Designing a minibinder against Elongin-B

The target was Elongin-B: MDVFLMIRHHKTTIFTDAKENTTVYELKRIVEGILKRPPEDQKLYKDDQLLDDNKTLGDCGFTSQTARPQAPATVGLAFRSSGDSFEPLRVEPFSSPPELPDVMKPQETSGSANEQAVQ

The starting binder was: NEAKELFKEFENVLEKLIDDKRERRRFFRLQRRYFRKAKKEFRKKHPDIKDEEAEEKVLKNFFLPFRYYLIAYLSGQPVEIPESYFIKAVLQ

Modelled complex:
């Protein structure tokens, strides 16, 4: 099952698709390819919860129902700063944009106001 | 037709949200390229489908992946949407 993610660090946002059975370590390899930092220098988070390398994204609660392309799930990222020390997790919030047009909203039912507050 | 109206609506949205003409043109070109690729990929999966039916399928979800892309862009957070992300999102 496909999961759709935003991997977020400070003012950087990376969009990626993965599988529910993708491991956290494998996701760190994807980050390494883009940001050029090895997995041992990375910590990944769901909200405030540190994710274990050996767990799958599904085990961590990223499912195809909660990590959708129109509302991707957020994975927080923090880097090692020096020696055994990591920076604190910090993700810059998105600005509040003007209301988006109806064509960008899920169709089926009216729920547009609720979707502005999601993710 | 319906596709033409949706592209015009998207262009109007870009004019409201993005002041830079170069950036509006870049978004518009990206949208058109991805629309053509998504339609091509859908027709490969459904080789007997009519062009109008393929177009309607693609248009149903076409703009959904752009939602968070625009939010991130307008927040000053540089992003790219990988082609695989877009195609999988549209054709789900």
């Amino acid at each position: 099952m496909d999961v759709f993610l935003m991997i977020r660090h400070h003012k950087t946002t990376i969009f990626t698709d993965a599988k529910e059975n993708t491991t956290v370590y494998e996701l760190k390899r994807i980050v390494e390819g883009i940001l050029k930092r090895p997995p041992e220098d990375q910590k990944l988070y769901k909200d405030d919860q540190l994710l274990d390398d050996n767990k799958t994204l599904g085990d961590c609660g990223f499912t195809s129902q909660t990590a959708r392309p129109q509302a991707p799930a957020t994975v927080g990222l923090a880097f090692r700063s020096s020696g055994d020390s990591f920076e604190p997790l910090r993700v810059e919030p998105f600005s509040s944009p003007p209301e988006l047009p109806d064509v960008m909203k899920p169709q089926e039912t009216s729920g547009s106001a609720n979707e502005q507050a999601v993710q | 037709n319906e596709a033409k109206e949706l592209f015009k609506e998207f262009e109007n949205v870009l004019e409201k949200l993005i002041d830079d003409k170069r950036e509006r043109r870049r978004f518009f070109r990206l949208q058109r390229r991805y629309f053509r690729k998504a339609k091509k990929e859908f027709r490969k999966k459904h080789p007997d489908i009519k062009d109008e039916e393929a177009e309607e399928k693609v248009l149903k979800n076409f703009f959904l992946p752009f939602r968070y892309y625009l939010i991130a862009y307008l927040s000053g957070q540089p992003v790219e949407i990988p082609e695989s992300y877009f195609i999988k999102a549209v054709l789900q």

All structures and outcomes below were computed, and none was measured.

Round 1. After Y68→M/Q77→D/Y85→E, the binder showed a large loss in predicted affinity relative to the starting design, which remained the parent until bettered. Both tyrosines had packed against target F15 and nearby residues, while binder Q77 had hydrogen-bonded to target R8 and T13. The variant had no reliable pose, so the cause could not be traced.

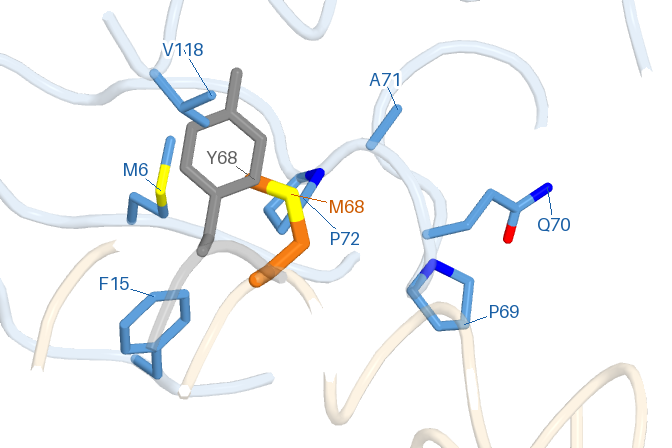
Y68→M near target M6, F15 and P72, with the old side chain gray, the new one orange and target residues blue. These views use one predicted model apiece and draw its polar contacts as dashes; the text counts only contacts that most of the models share.

Round 2. Variant I71→V/E80→K/K88→R gave a predicted loss in affinity. The shorter V71 no longer reached target L100, and binder R88 kept the salt bridge to target D17 but not to D2. Either could have mattered, whereas position 80 only grazed the target.

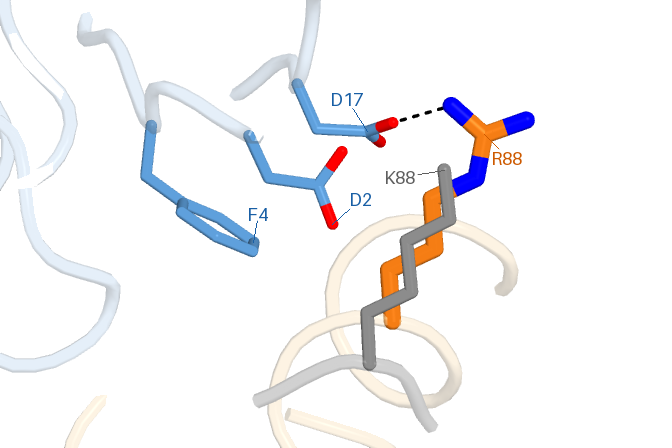
K88→R with target D2, F4 and D17.

Round 3. The E9→Q/F10→E variant was assessed next, and its modelled binding was weaker than the parent's. In the binder's first helix, Q9 still touched target V103, but E10 scarcely reached target M104, against which the phenylalanine had rested. A carboxylate probably suited that nonpolar neighbor poorly.

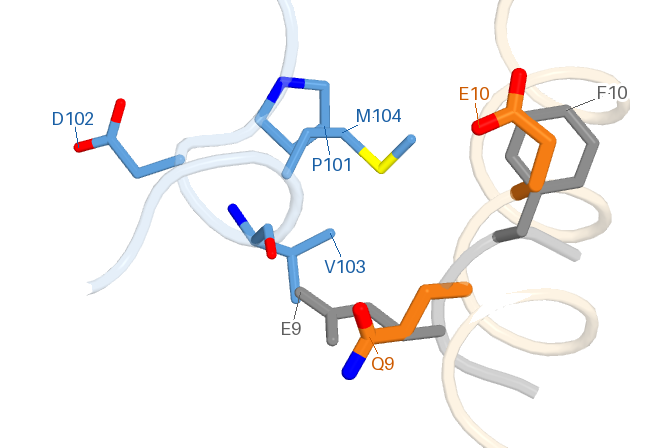
E9→Q/F10→E with target V103 and M104.

Round 4. Our model suggested that F10→S/Y85→Q greatly hindered recognition of the target, leaving no dependable pose. Binder F10 had met target M104, and Y85, in the fourth helix, had lain across target F4, F15, T16, D17 and P69. Smaller polar side chains presumably could not replace that aromatic packing.

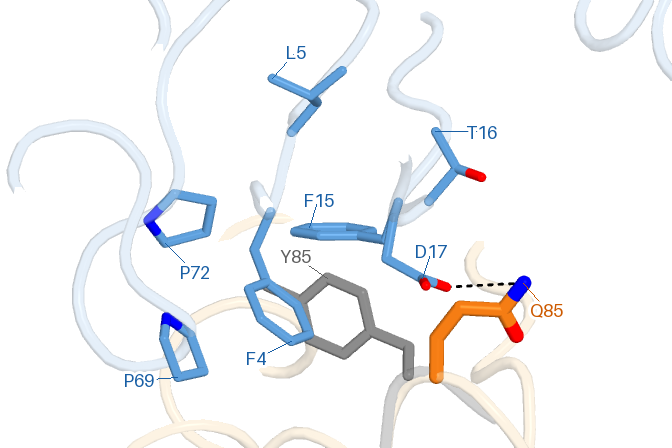
Y85→Q with target F4, F15 and P69.

Round 5. Upon R67→I/G76→L, the complex was predicted to form far less readily, and its geometry was uncertain. An isoleucine side chain could not supply the hydrogen bond from binder R67 to the backbone of target Q70. Leucine may also have strained the loop where glycine had skirted target K11.

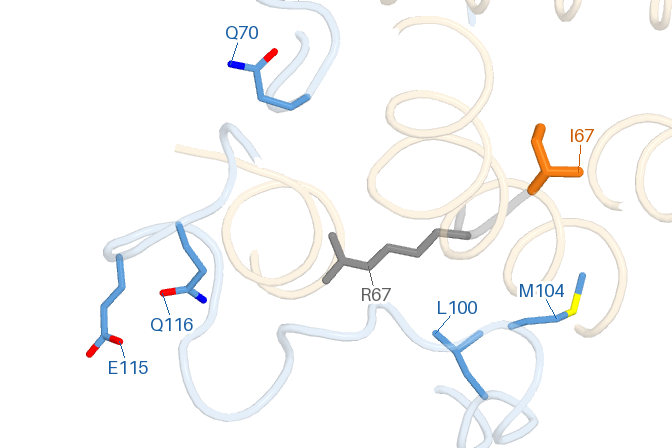
R67→I with target Q70, L100 and M104.

Round 6. After K60→P/Y68→F/I71→F, all in the third helix, predicted affinity fell far below the parent's. Binder P60 lost target Q107, F68 lost target M6, A71 and F94, and F71 traded target L100 for P98. Proline may additionally have disturbed the helix.

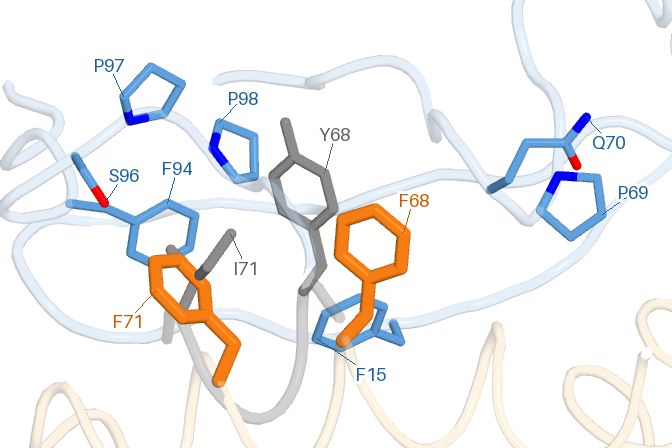
Y68→F/I71→F with target F15, F94 and P97.

Round 7. Variant V79→I/A89→S lowered the computed affinity. On the binder's strand, I79 kept target F15 but lost T13, to which binder Q77 also stopped hydrogen-bonding. Binder S89 still met target P69, so disruption around target T13 was a plausible, unproven cause.

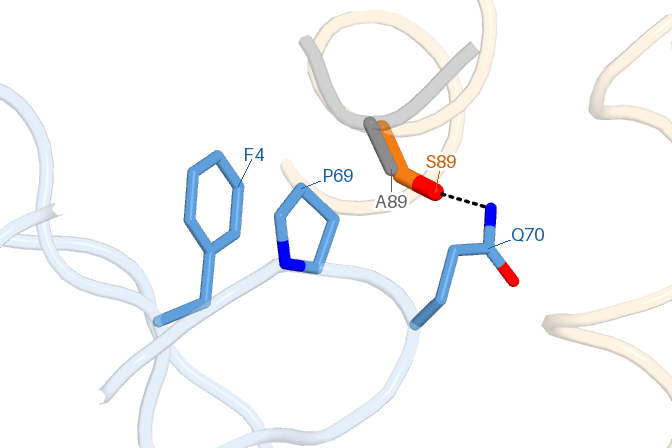
A89→S with target F4, P69 and Q70.

Round 8. For the L64→Y/S75→H/Y85→H variant, modelled binding was much weaker than the parent's, with no trustworthy pose. Binder L64 had nestled against target Q70, K105 and P106, and S75 had hydrogen-bonded to the backbone of target S95. Larger residues may have crowded these sites, while histidine offered less surface than Y85.

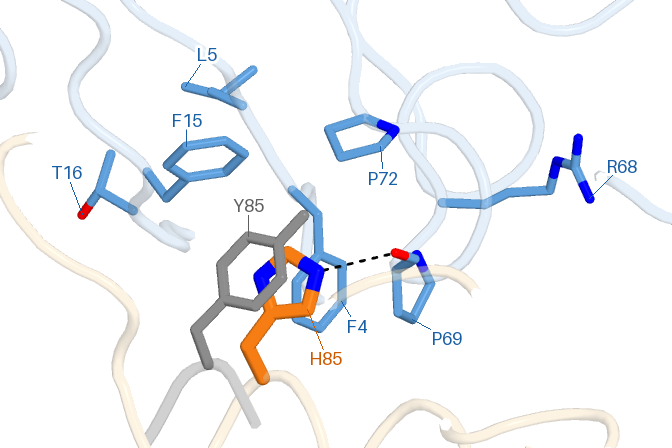
Y85→H with target F4, F15 and P69.

Round 9. Our model suggested that A72→L/A89→E severely impaired recognition, and it could not place the binder reliably. A72 had sat against target F15 and F94, and A89 against target P69. Such close nonpolar contacts may have left little room for bulk or charge.

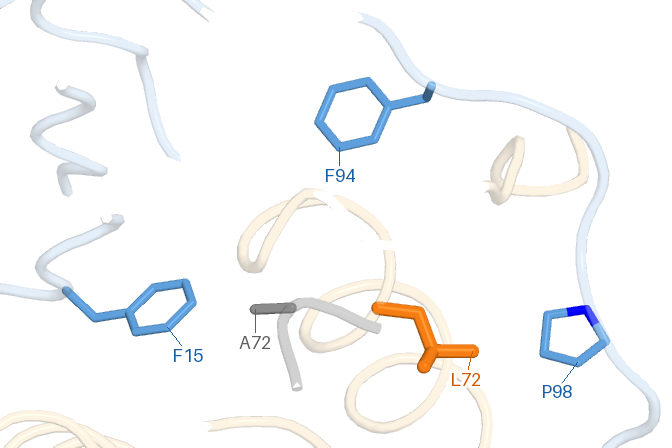
A72→L with target F15 and F94.

Round 10. Upon F10→Y/R67→L/Q77→L, the modelled complex formed much less readily. Binder Y10 kept target M104, and the leucines still touched target L100 and K11. However, the hydrogen bonds from binder R67 to target Q70, and from binder Q77 to target R8, T13 and E92, disappeared. Nonpolar contact apparently did not compensate.

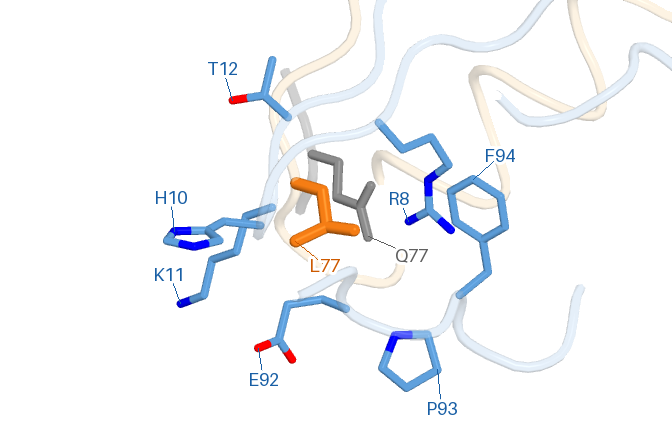
Q77→L with target R8, K11 and E92.

Round 11. After V13→L/Y85→Q, the binder showed a steep drop in predicted affinity and no settled pose. Binder V13 had touched target P101, and enlarging it may have contributed. Still, the change shared with round 4 cast more suspicion on removing the Y85 ring.

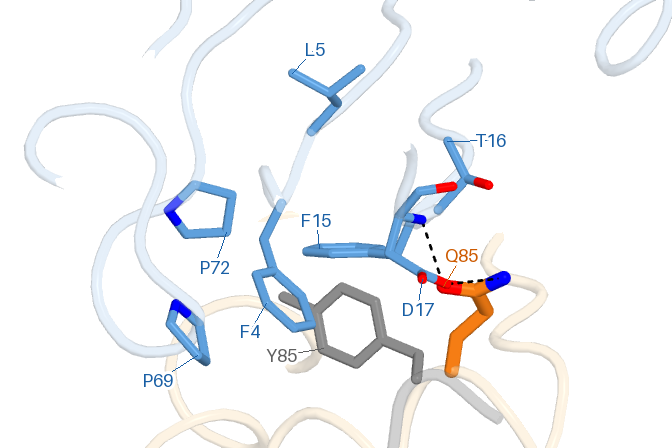
Y85→Q with target F4, F15 and D17.

Round 12. Variant I71→V/L74→I gave roughly the parent's predicted affinity and was not adopted. Binder V71 again lost target L100, while I74 brushed target S95 and P98. Valine thus seemed tolerable, pointing to the other changes in round 2, unless I74 compensated here.

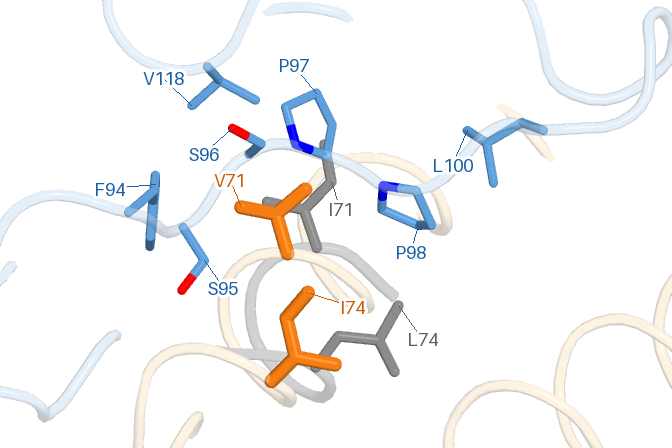
I71→V/L74→I with target F94, P97 and L100.

Round 13. When the L64→F/A72→V variant was assessed, its computed binding was weaker than the parent's. Binder F64 exchanged target K105 for M104. Binder V72 reached target T13, but V79 lost that residue and Y68 lost target F94, suggesting that the added bulk displaced neighbors.

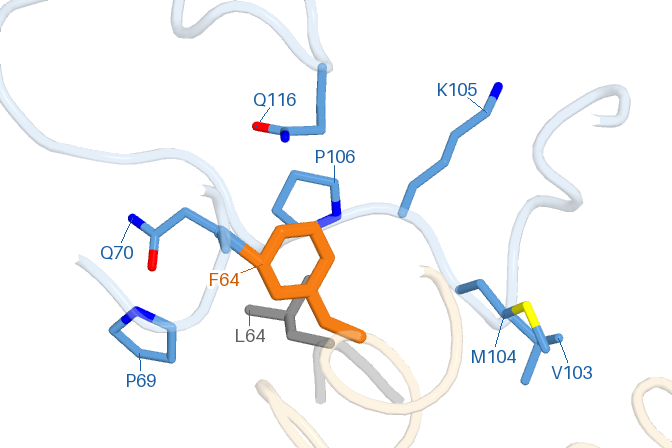
L64→F with target Q70, M104 and P106.

Round 14. Our model suggested that F63→L/Y69→F/Y85→L strongly hindered recognition, yielding no credible pose. Binder F63 had covered target V103 and M104, whereas Y69 had hardly touched target F15. Hydrophobicity alone seemed insufficient at position 85, although the accompanying changes clouded that inference.

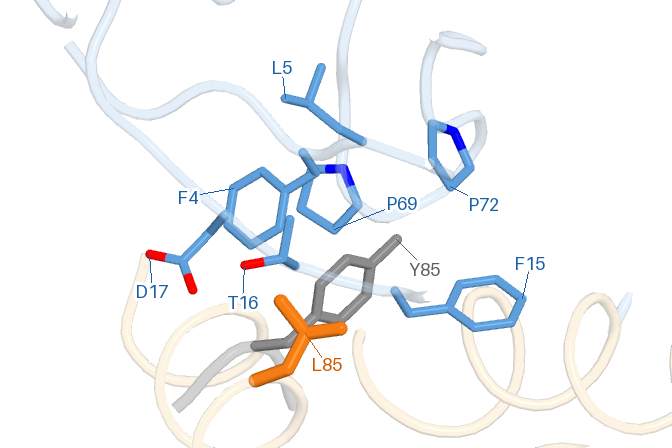
Y85→L with target F4, F15 and P69.

Round 15. Upon Y68→M/Q77→D, the complex was predicted to form far more readily, and this variant became the parent. The flexible M68 retained target M6, F15 and P72. Binder D77 gave up the glutamine's contacts, but backbone hydrogen bonds now joined it to target K11 and binder V79 to target T13. This strand-like pairing may have driven the gain, though neither change was tested alone. The round 1 variant differed only by Y85→E, which identified that change as highly damaging in this background.

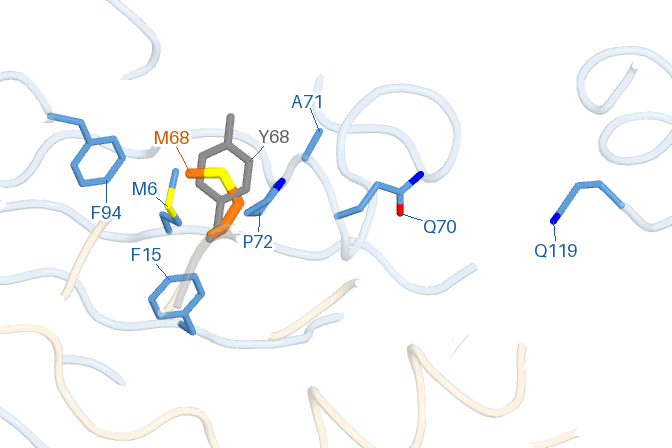
Y68→M with target M6, F15 and P72.

Round 16. After K60→L/A89→V, predicted affinity was far below that of the new parent. Binder L60 lost the packing and backbone hydrogen bond with target Q107. V89 gained target F4, but binder S84 and Y85 lost their hydrogen bonds to target D17, perhaps because valine nudged the fourth helix aside.

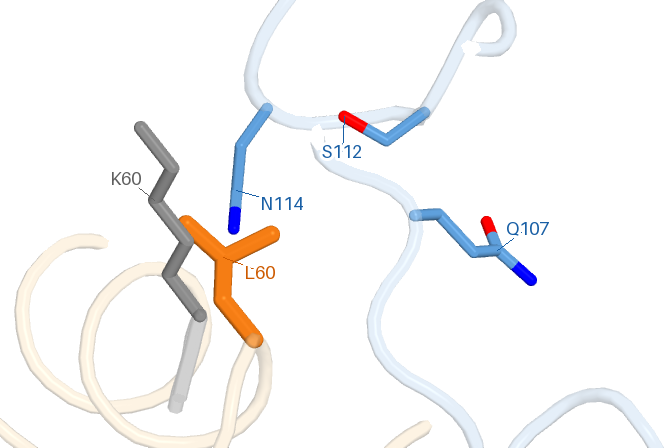
K60→L with target Q107, S112 and N114.

Round 17. Variant F63→M/P78→V/Y85→N brought a large predicted loss in affinity. Binder M63 added target M104 and V78 settled against target F15, but N85 kept only target F4 among the tyrosine's partners. New backbone hydrogen bonds to target T13 and F15 apparently could not offset this.

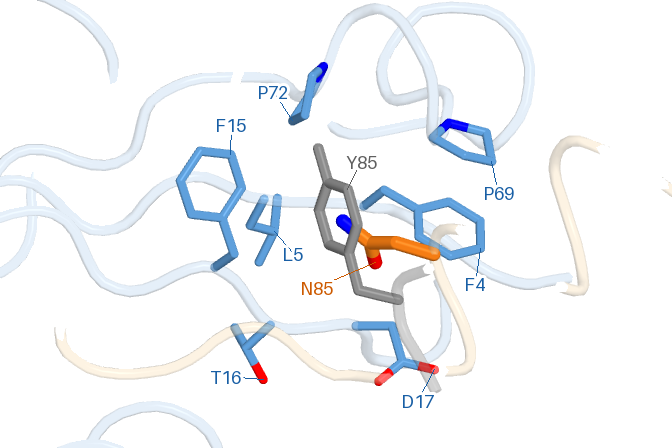
Y85→N with target F4, F15 and D17.

Round 18. For the E9→K/K60→R/Y85→E variant, modelled binding was far weaker than the parent's, and the binder shifted on the target. K9 lost target P101 and V103, R60 only skimmed target Q107, and E85 had no lasting contact. Glutamate lacked the ring and may also have been repelled by target D17.

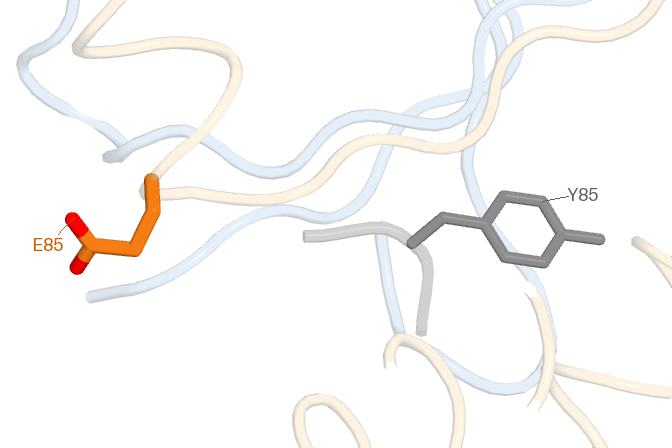
Y85→E, with the parent binder overlaid on the variant's pose.

Round 19. Our model suggested that K50→S/Y69→P/P82→Q enhanced recognition, and these changes were kept. Binder position 50 made no steady contact before or after, and binder position 69 stayed against target F15. Binder Q82 retained packing on target F15, formed a backbone hydrogen bond with it, and reached target T16 and I34. Replacing proline freed a backbone NH and may have extended the strand pairing, although this change was not isolated.

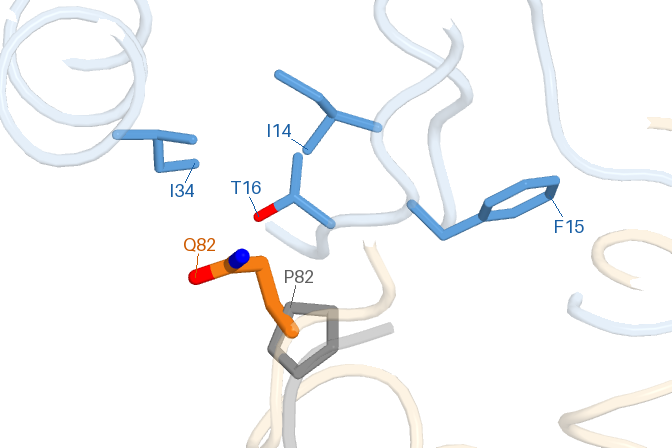
P82→Q with target F15, T16 and I34.

The best design carried K50→S/Y68→M/Y69→P/Q77→D/P82→Q and was predicted to bind far better than the start, with a confidently modelled interface: NEAKELFKEFENVLEKLIDDKRERRRFFRLQRRYFRKAKKEFRKKHPDISDEEAEEKVLKNFFLPFRMPLIAYLSGDPVEIQESYFIKAVLQ

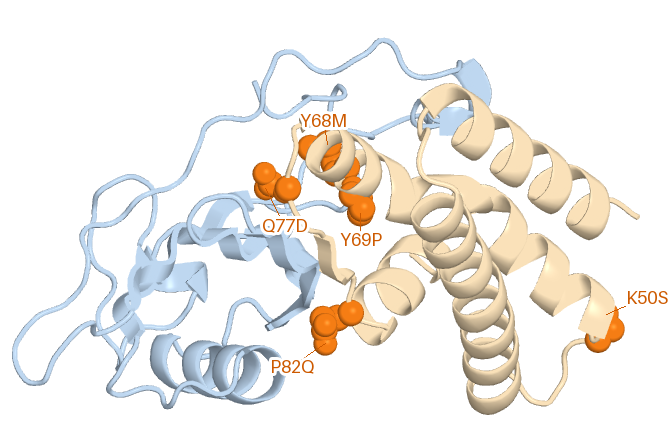
The final complex, with the target pale blue, the binder pale orange and changed side chains as orange spheres.

Overall, the predictions favored a binder that paired its backbone with target T13 and F15, as P78, E80 and Q82 did. They favored aspartate at binder 77, which ended in a salt bridge with target R8, and glutamine over proline at 82. The clearest preference was tyrosine at binder 85, spanning target F4, F15 and T16, with S84 and K88 nearby engaging target D17. Nonpolar binder side chains completed the interface: M68 and A72 on target F15, I71 on target P97 and L100, and V13 and F63 on target M104.

The predictions disfavored every tested replacement of binder Y85, anything tried that was larger than alanine at 72 or 89, aliphatic residues in place of R67, and substitutions at F10 or K60. Because changes came in groups, these preferences were mostly inferences from recurring patterns.